Side-chain swaps in a minibinder against a Kitasatospora NTF2 family protein

The target is a nuclear transport factor 2 (NTF2) family protein from an unclassified Kitasatospora. Its site combines an alanine-rich helix, a neighbouring loop and a set of largely hydrophobic strand residues.

Target sequence: MQAEHVYARILDFYARQMRTIDEGDAVGWAATFTEDGVFASNGLPAPVRGRAAIEAGTLANLAARRAEGVAHRHLLSALTVEPRGADEVFARSYVLVLENRAGRPPQPFVSTVLEDVLVRRDAAADWQVRSRSVLRDDVRAPATPAAQDFAPQDFVPQDFVPQDFVPQDARTSGLRTSGTGDA

Starting minibinder, 69 residues: MNEFLKKVVKAFQDEELRKEQFEVIKKLMKLSPDEFFDGAYELFKKALGEDDSDDNKKALKEFLRMPFI

Backbone model:
Amino acid sequence: MQAEHVYARILDFYARQMRTIDEGDAVGWAATFTEDGVFASNGLPAPVRGRAAIEAGTLANLAARRAEGVAHRHLLSALTVEPRGADEVFARSYVLVLENRAGRPPQPFVSTVLEDVLVRRDAAADWQVRSRSVLRDDVRAPATPAAQDFAPQDFVPQDFVPQDFVPQDARTSGLRTSGTGDA
Amino acid sequence: MNEFLKKVVKAFQDEELRKEQFEVIKKLMKLSPDEFFDGAYELFKKALGEDDSDDNKKALKEFLRMPFI
């Protein structure tokens, strides 16, 4: 199936892209955006437009990490791909970033949802990000009302979904508790 | 939304400012963490014609520490 091959290639693209930034290669990472690529986030006051500007912002971020002696690891999961044309897709995923210091256990740093418009020149070309929107979970709207509430959108337009809706099973199946001596 | 950070983000769009700021940042990254963040704040404050502000300094540090993903 053509869709299954596209999915696999996009997953490989993300693996390579995330490794690039984790290895400190801001030029290579920015090159995975189109020349007119846009990087936006609910954690930024304005979008960053263009590959050169994205590269500059990334270099500043990496400089700060080097100054603090930390490294990051980007873990991408839960990828879905919605075709929008032969050479265009909308991709959504989770990205968890771990922050690492030598001699210390890894720490969760930020949890995000990525929403990307990915494009390629043709079927043989590699994918690139034309538009990335990063939704930081730490900048989210207030918690979801209790599950018994029949009208969670009474005070929110239909296109605004409460940030947190936690099913009962998600609460019991959450991550293993952190410091059970495993650090 | 922090107005100083909006100006910082816009400065990345300006090729000449971007190059000048990048060269200074590269030198600052060889220093201690406190010196890096203090120097980065002074750089952007001066380049943008801003007054001293503890809020802007904190906002810039948070921006610089938060990864592009």

The binder's first helix meets the target loop around Pro45, while its second and third follow the target helix from Ala52 to Glu68. Its tail, Met66 to Ile69, reaches the strands. All structures and binding changes here are predicted, not measured.

Versus the starting sequence, our initial working design, Val9Met is predicted to bind worse. In the binder's first helix, valine rests against target Pro45 and Ala46. Methionine keeps Pro45 but trades Ala46 for Leu44 and Val48, and binder Phe12 loses target Ala53. The longer chain may disturb the helix's seating, and valine stays.

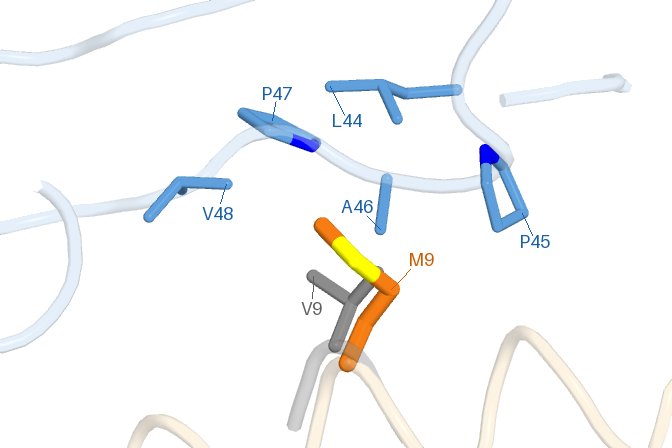
Val9Met beside target Leu44 to Val48, with the old side chain gray, the new one orange and target residues blue. Each close-up shows one of several predicted models, with close polar atoms joined by dashes; the description keeps to bonds found in a majority of the models.

Introduce Met66Gln and you get essentially no shift in predicted binding. This tail methionine lies against target Phe109, Val110 and Arg136. Glutamine replaces that packing with a hydrogen bond to Arg136 and keeps its backbone bond to target Asn61, while binder Pro67 loses target His72. The polar gain may offset the lost packing. The swap is not kept.

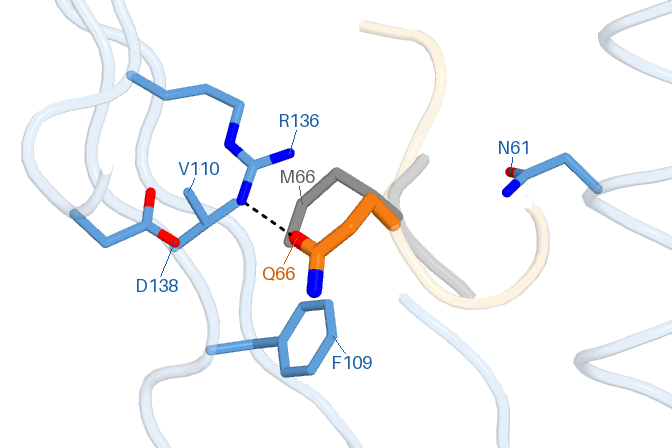
Met66Gln with target Asn61, Phe109, Val110 and Arg136.

For Phe36Val, the computed consequence for complex formation is a large loss. The ring, on the binder's third helix, spans target Ala63, Ala64 and Ala67, whereas valine misses Ala64. Elsewhere, contacts form between binder Ile25 and target Leu59 and between binder Phe37 and target Ala67, but binder Arg18, Phe22 and Pro33 all lose packing. Valine is probably too small to cover these alanines, so phenylalanine remains.

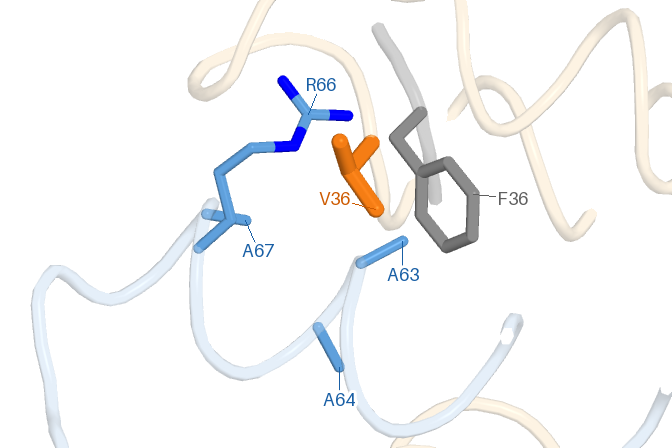
Phe36Val with target Ala63, Ala64, Arg66 and Ala67, the old binder laid onto the new pose.

Compared with the working design, Met29Glu is predicted to bind better. Methionine in the second helix touches target Ala63 and Arg66. Glutamate still reaches Ala63 and forms a salt bridge with Arg66, so pairing with that positive charge is the likely benefit. This mutant becomes the working design.

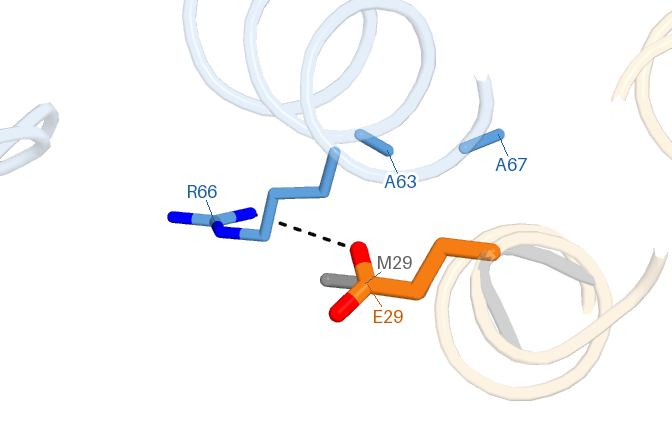
Met29Glu with target Ala63, Arg66 and Ala67, the old binder laid onto the new pose.

Put in Leu28Ile and modelled binding stays about level. This second-helix leucine touches Ala183 at the target's very end, while isoleucine finds no lasting partner. Binder Gln21 gains a hydrogen bond to the backbone of target Ala56, but binder Met1, Phe22 and Glu29 lose packing. These changes may cancel, and leucine stays.

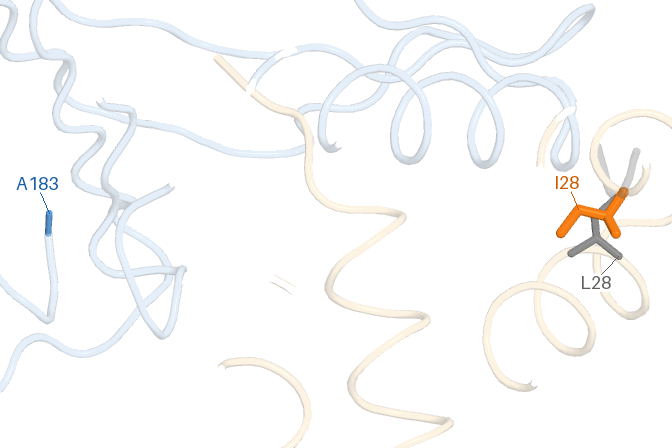
Leu28Ile with target Ala183.

With Phe36Leu, the expected effect on binding is a large loss. Leucine retains target Ala63 and Ala64 but no longer reaches Ala67. Taken with valine, this suggests that being hydrophobic is not enough here, and that a broad, flat ring suits the shallow surface alanines make. The swap is dropped.

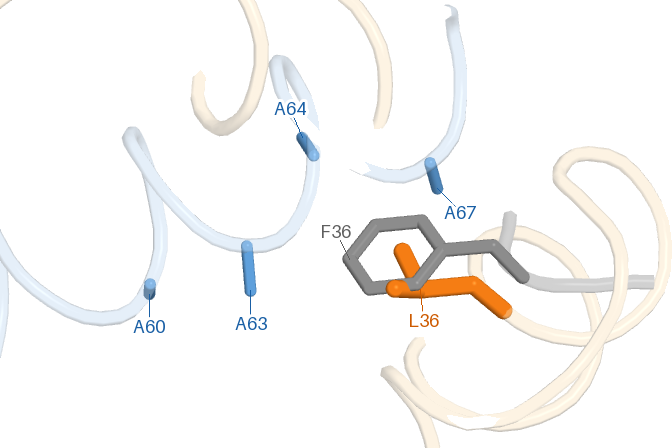
Phe36Leu with target Ala60, Ala63, Ala64 and Ala67.

Against the working design, Phe36Tyr is predicted to bind about equally well. Tyrosine covers target Ala63, Ala64 and Ala67, which supports the ring explanation, and adds a hydrogen bond to the backbone of Ala60. The pose shifts, with binder Gln21 bonding to the backbone of target Ala56 and binder Pro33 meeting target Ala67. The extras bring no clear advantage, and phenylalanine is retained.

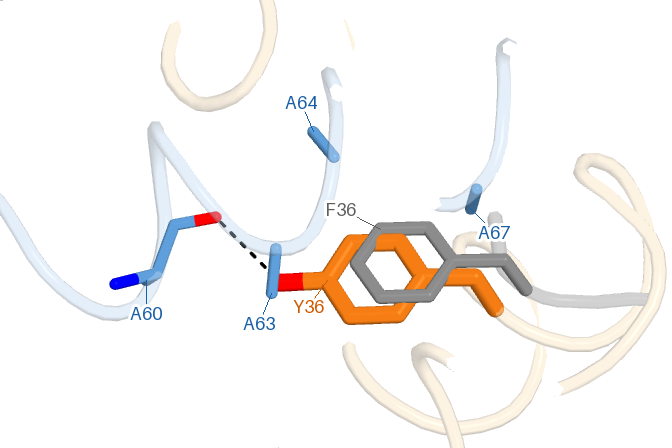
Phe36Tyr with target Ala60, Ala63, Ala64 and Ala67.

Make the Lys6Leu swap and computed binding hardly moves. Lysine in the first helix leans on target Pro45, whereas leucine only grazes Pro45 and Ala46. Binder Phe68 also loses its packing against target Asn61. Neither change seems to cost much, and the mutant is set aside.

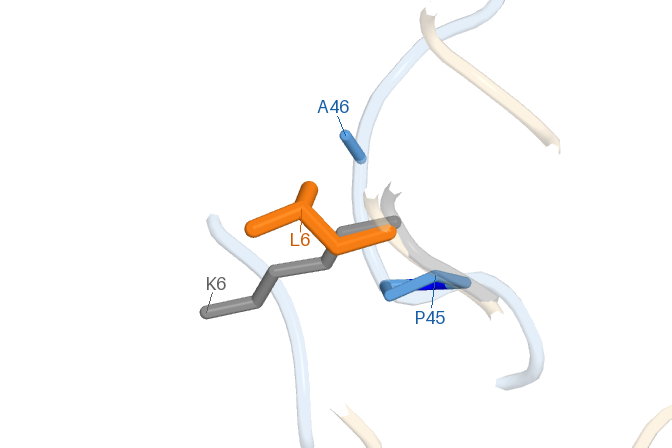
Lys6Leu with target Pro45 and Ala46.

For Arg18Glu, the predicted consequence is a loss of binding. Arginine in the second helix lies along target Ala52 and Ala56. Glutamate holds neither, and binder Phe12 loses target Ala53, although binder Phe68 picks up target Thr58. Arginine has no salt bridge to the target here, so its long chain probably serves as packing surface. It stays.

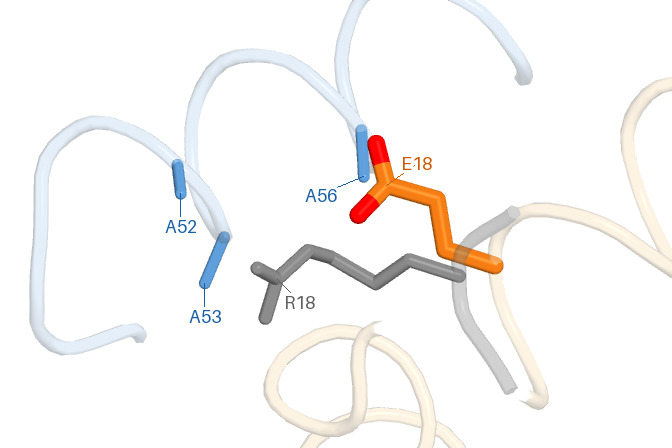
Arg18Glu with target Ala52, Ala53 and Ala56.

Relative to the working design, Ile25Phe is expected to bind better. Isoleucine in the second helix only brushes target Ala60 and Ala63, while phenylalanine sits firmly against both, plausibly filling a gap. Binder Gln13 and Gln21 gain hydrogen bonds to the target backbone at Arg49 and Ala56 respectively, and binder Glu29 adds packing against target Arg66. The swap joins Met29Glu in the working design.

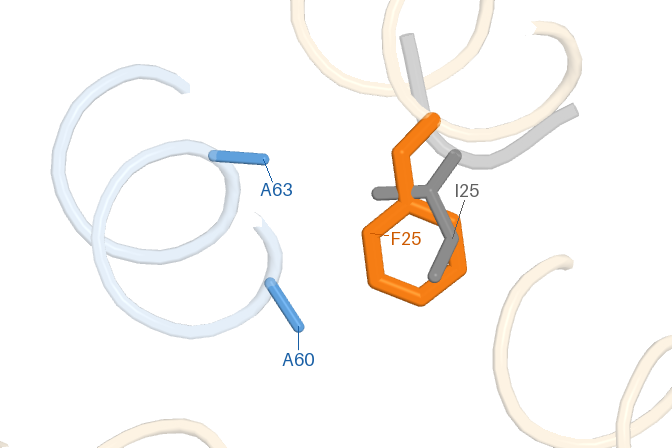
Ile25Phe with target Ala60 and Ala63.

Introduce Lys6Phe and predicted binding is much the same. The ring contacts target Ala46 as well as Pro45, which lysine already touches. Extra hydrophobic surface at this spot apparently earns little, and the swap is left out.

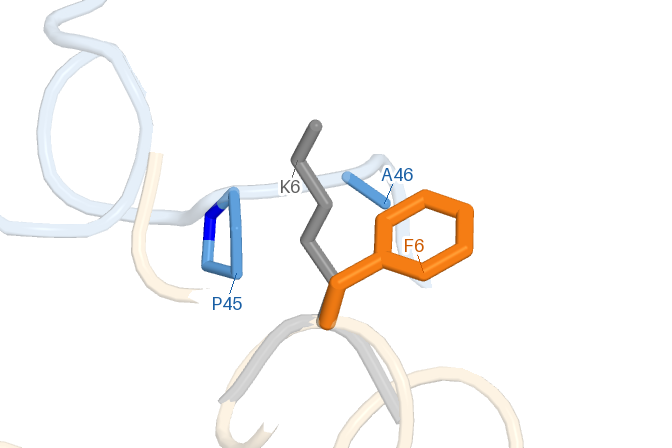
Lys6Phe with target Pro45 and Ala46.

With Glu62Gln, the computed result is no real difference in binding. This fourth-helix glutamate only skims target Thr180, and glutamine has no persistent contact. The charge seems to matter little to the interface, and the working design is unchanged.

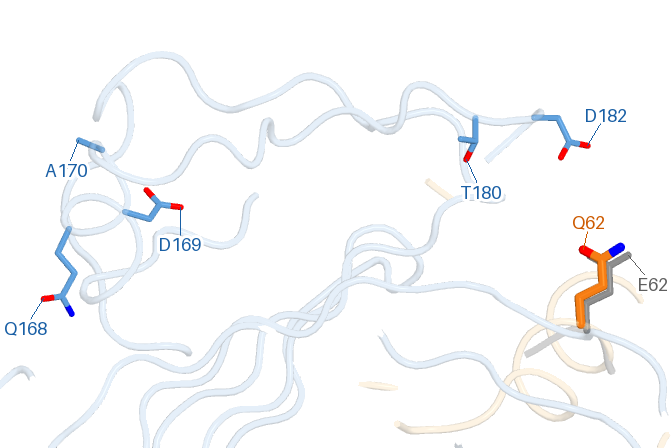
Glu62Gln with target Gln168, Asp169, Ala170, Thr180 and Asp182.

Versus the working design, Lys6Arg binds about equally well in the prediction. Both long, positive side chains rest against target Pro45. Together with leucine and phenylalanine, this points to a tolerant position. Lysine stays.

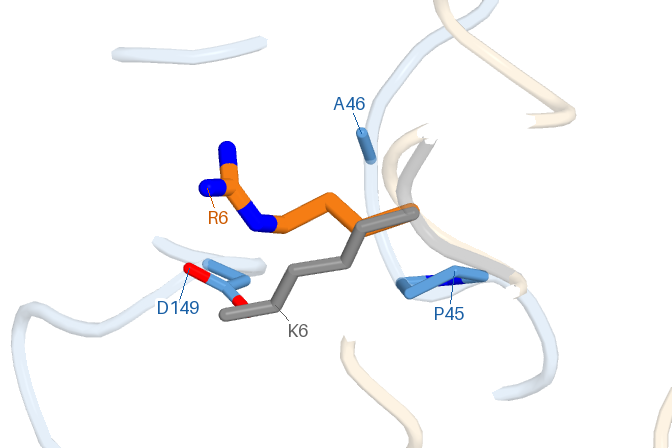
Lys6Arg with target Pro45, Ala46 and Asp149.

Swap in Lys58Leu and you see no appreciable shift in modelled binding. Neither side chain at this fourth-helix position keeps in touch with the target, which probably explains the indifference. It is not carried forward.

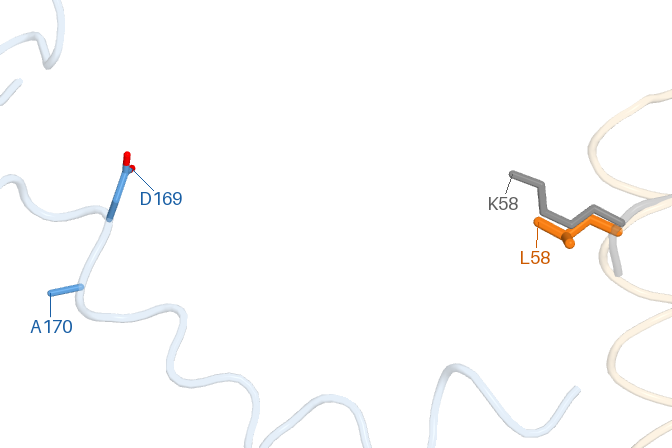
Lys58Leu with target Asp169 and Ala170.

For Phe22Tyr, the predicted effect on complex formation is negligible. Either ring reaches from the second helix to target Leu59, and the added hydroxyl finds no hydrogen-bond partner on the target. Phenylalanine remains.

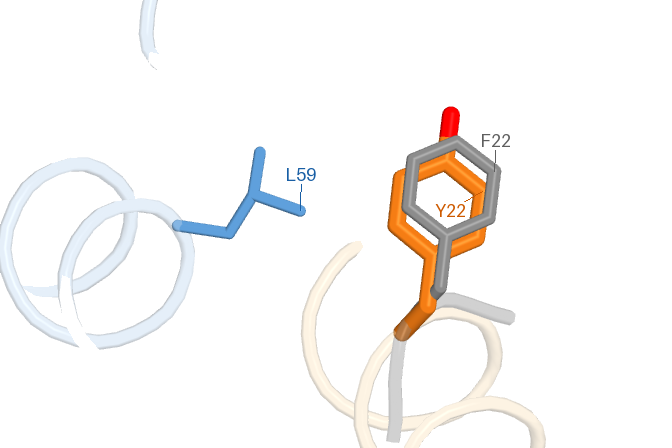
Phe22Tyr with target Leu59.

Set against the working design, Phe68Trp is predicted to bind about as well. The tail phenylalanine nestles among target Trp29, Phe39, Val48, Gly57 and Asn61. Tryptophan keeps those neighbours, adds Ile54 and Thr58, and hydrogen-bonds to the backbone of Gly57. Its own backbone bond moves from target Asn61 to His74. The contacts do not explain why this brings no gain, and the swap is not kept.

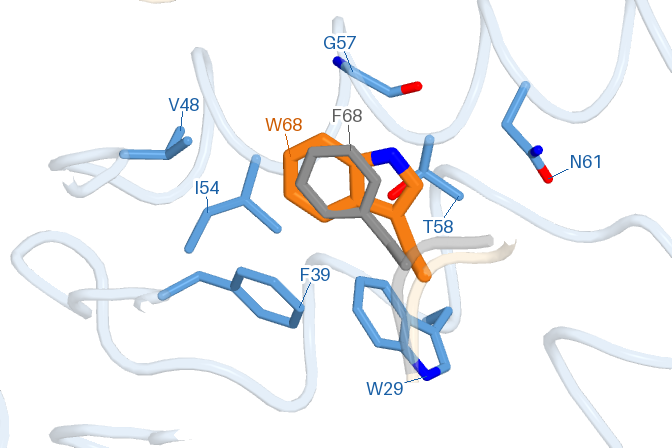
Phe68Trp with target Trp29, Phe39, Val48, Ile54, Gly57, Thr58 and Asn61.

The best design overall is Ile25Phe/Met29Glu. It is predicted to bind far better than the start, with a confidently modelled interface.

Final sequence: MNEFLKKVVKAFQDEELRKEQFEVFKKLEKLSPDEFFDGAYELFKKALGEDDSDDNKKALKEFLRMPFI

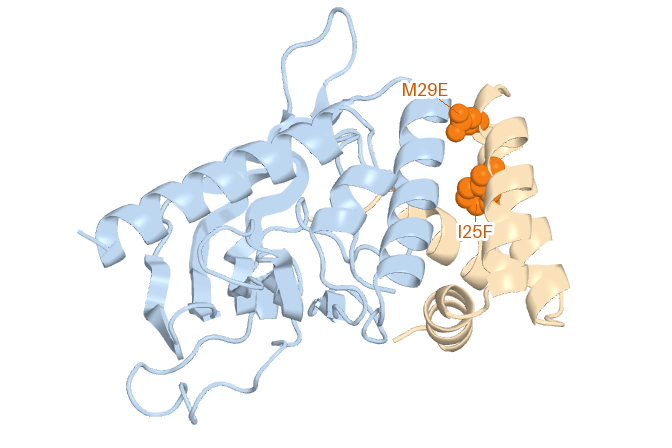
The final complex, with the target pale blue, the binder pale orange and the Ile25Phe/Met29Glu side chains as orange spheres.

The predictions favor aromatic rings over the target's alanine-rich helix: phenylalanine at binder position 25, and phenylalanine or tyrosine at 36. They also favor glutamate at 29, facing target Arg66, along with the original valine at 9 and arginine at 18. The binder's tail supplies further hydrophobic contact through either tested ring at 68 and through Ile69, whose contribution is untested.

The swaps to avoid, by these predictions, are valine or leucine at binder position 36 above all, then methionine at 9 and glutamate at 18. Positions 6, 22, 28, 58, 62 and 66 accept the swaps tried without a clear change in predicted binding, even where a new contact appears.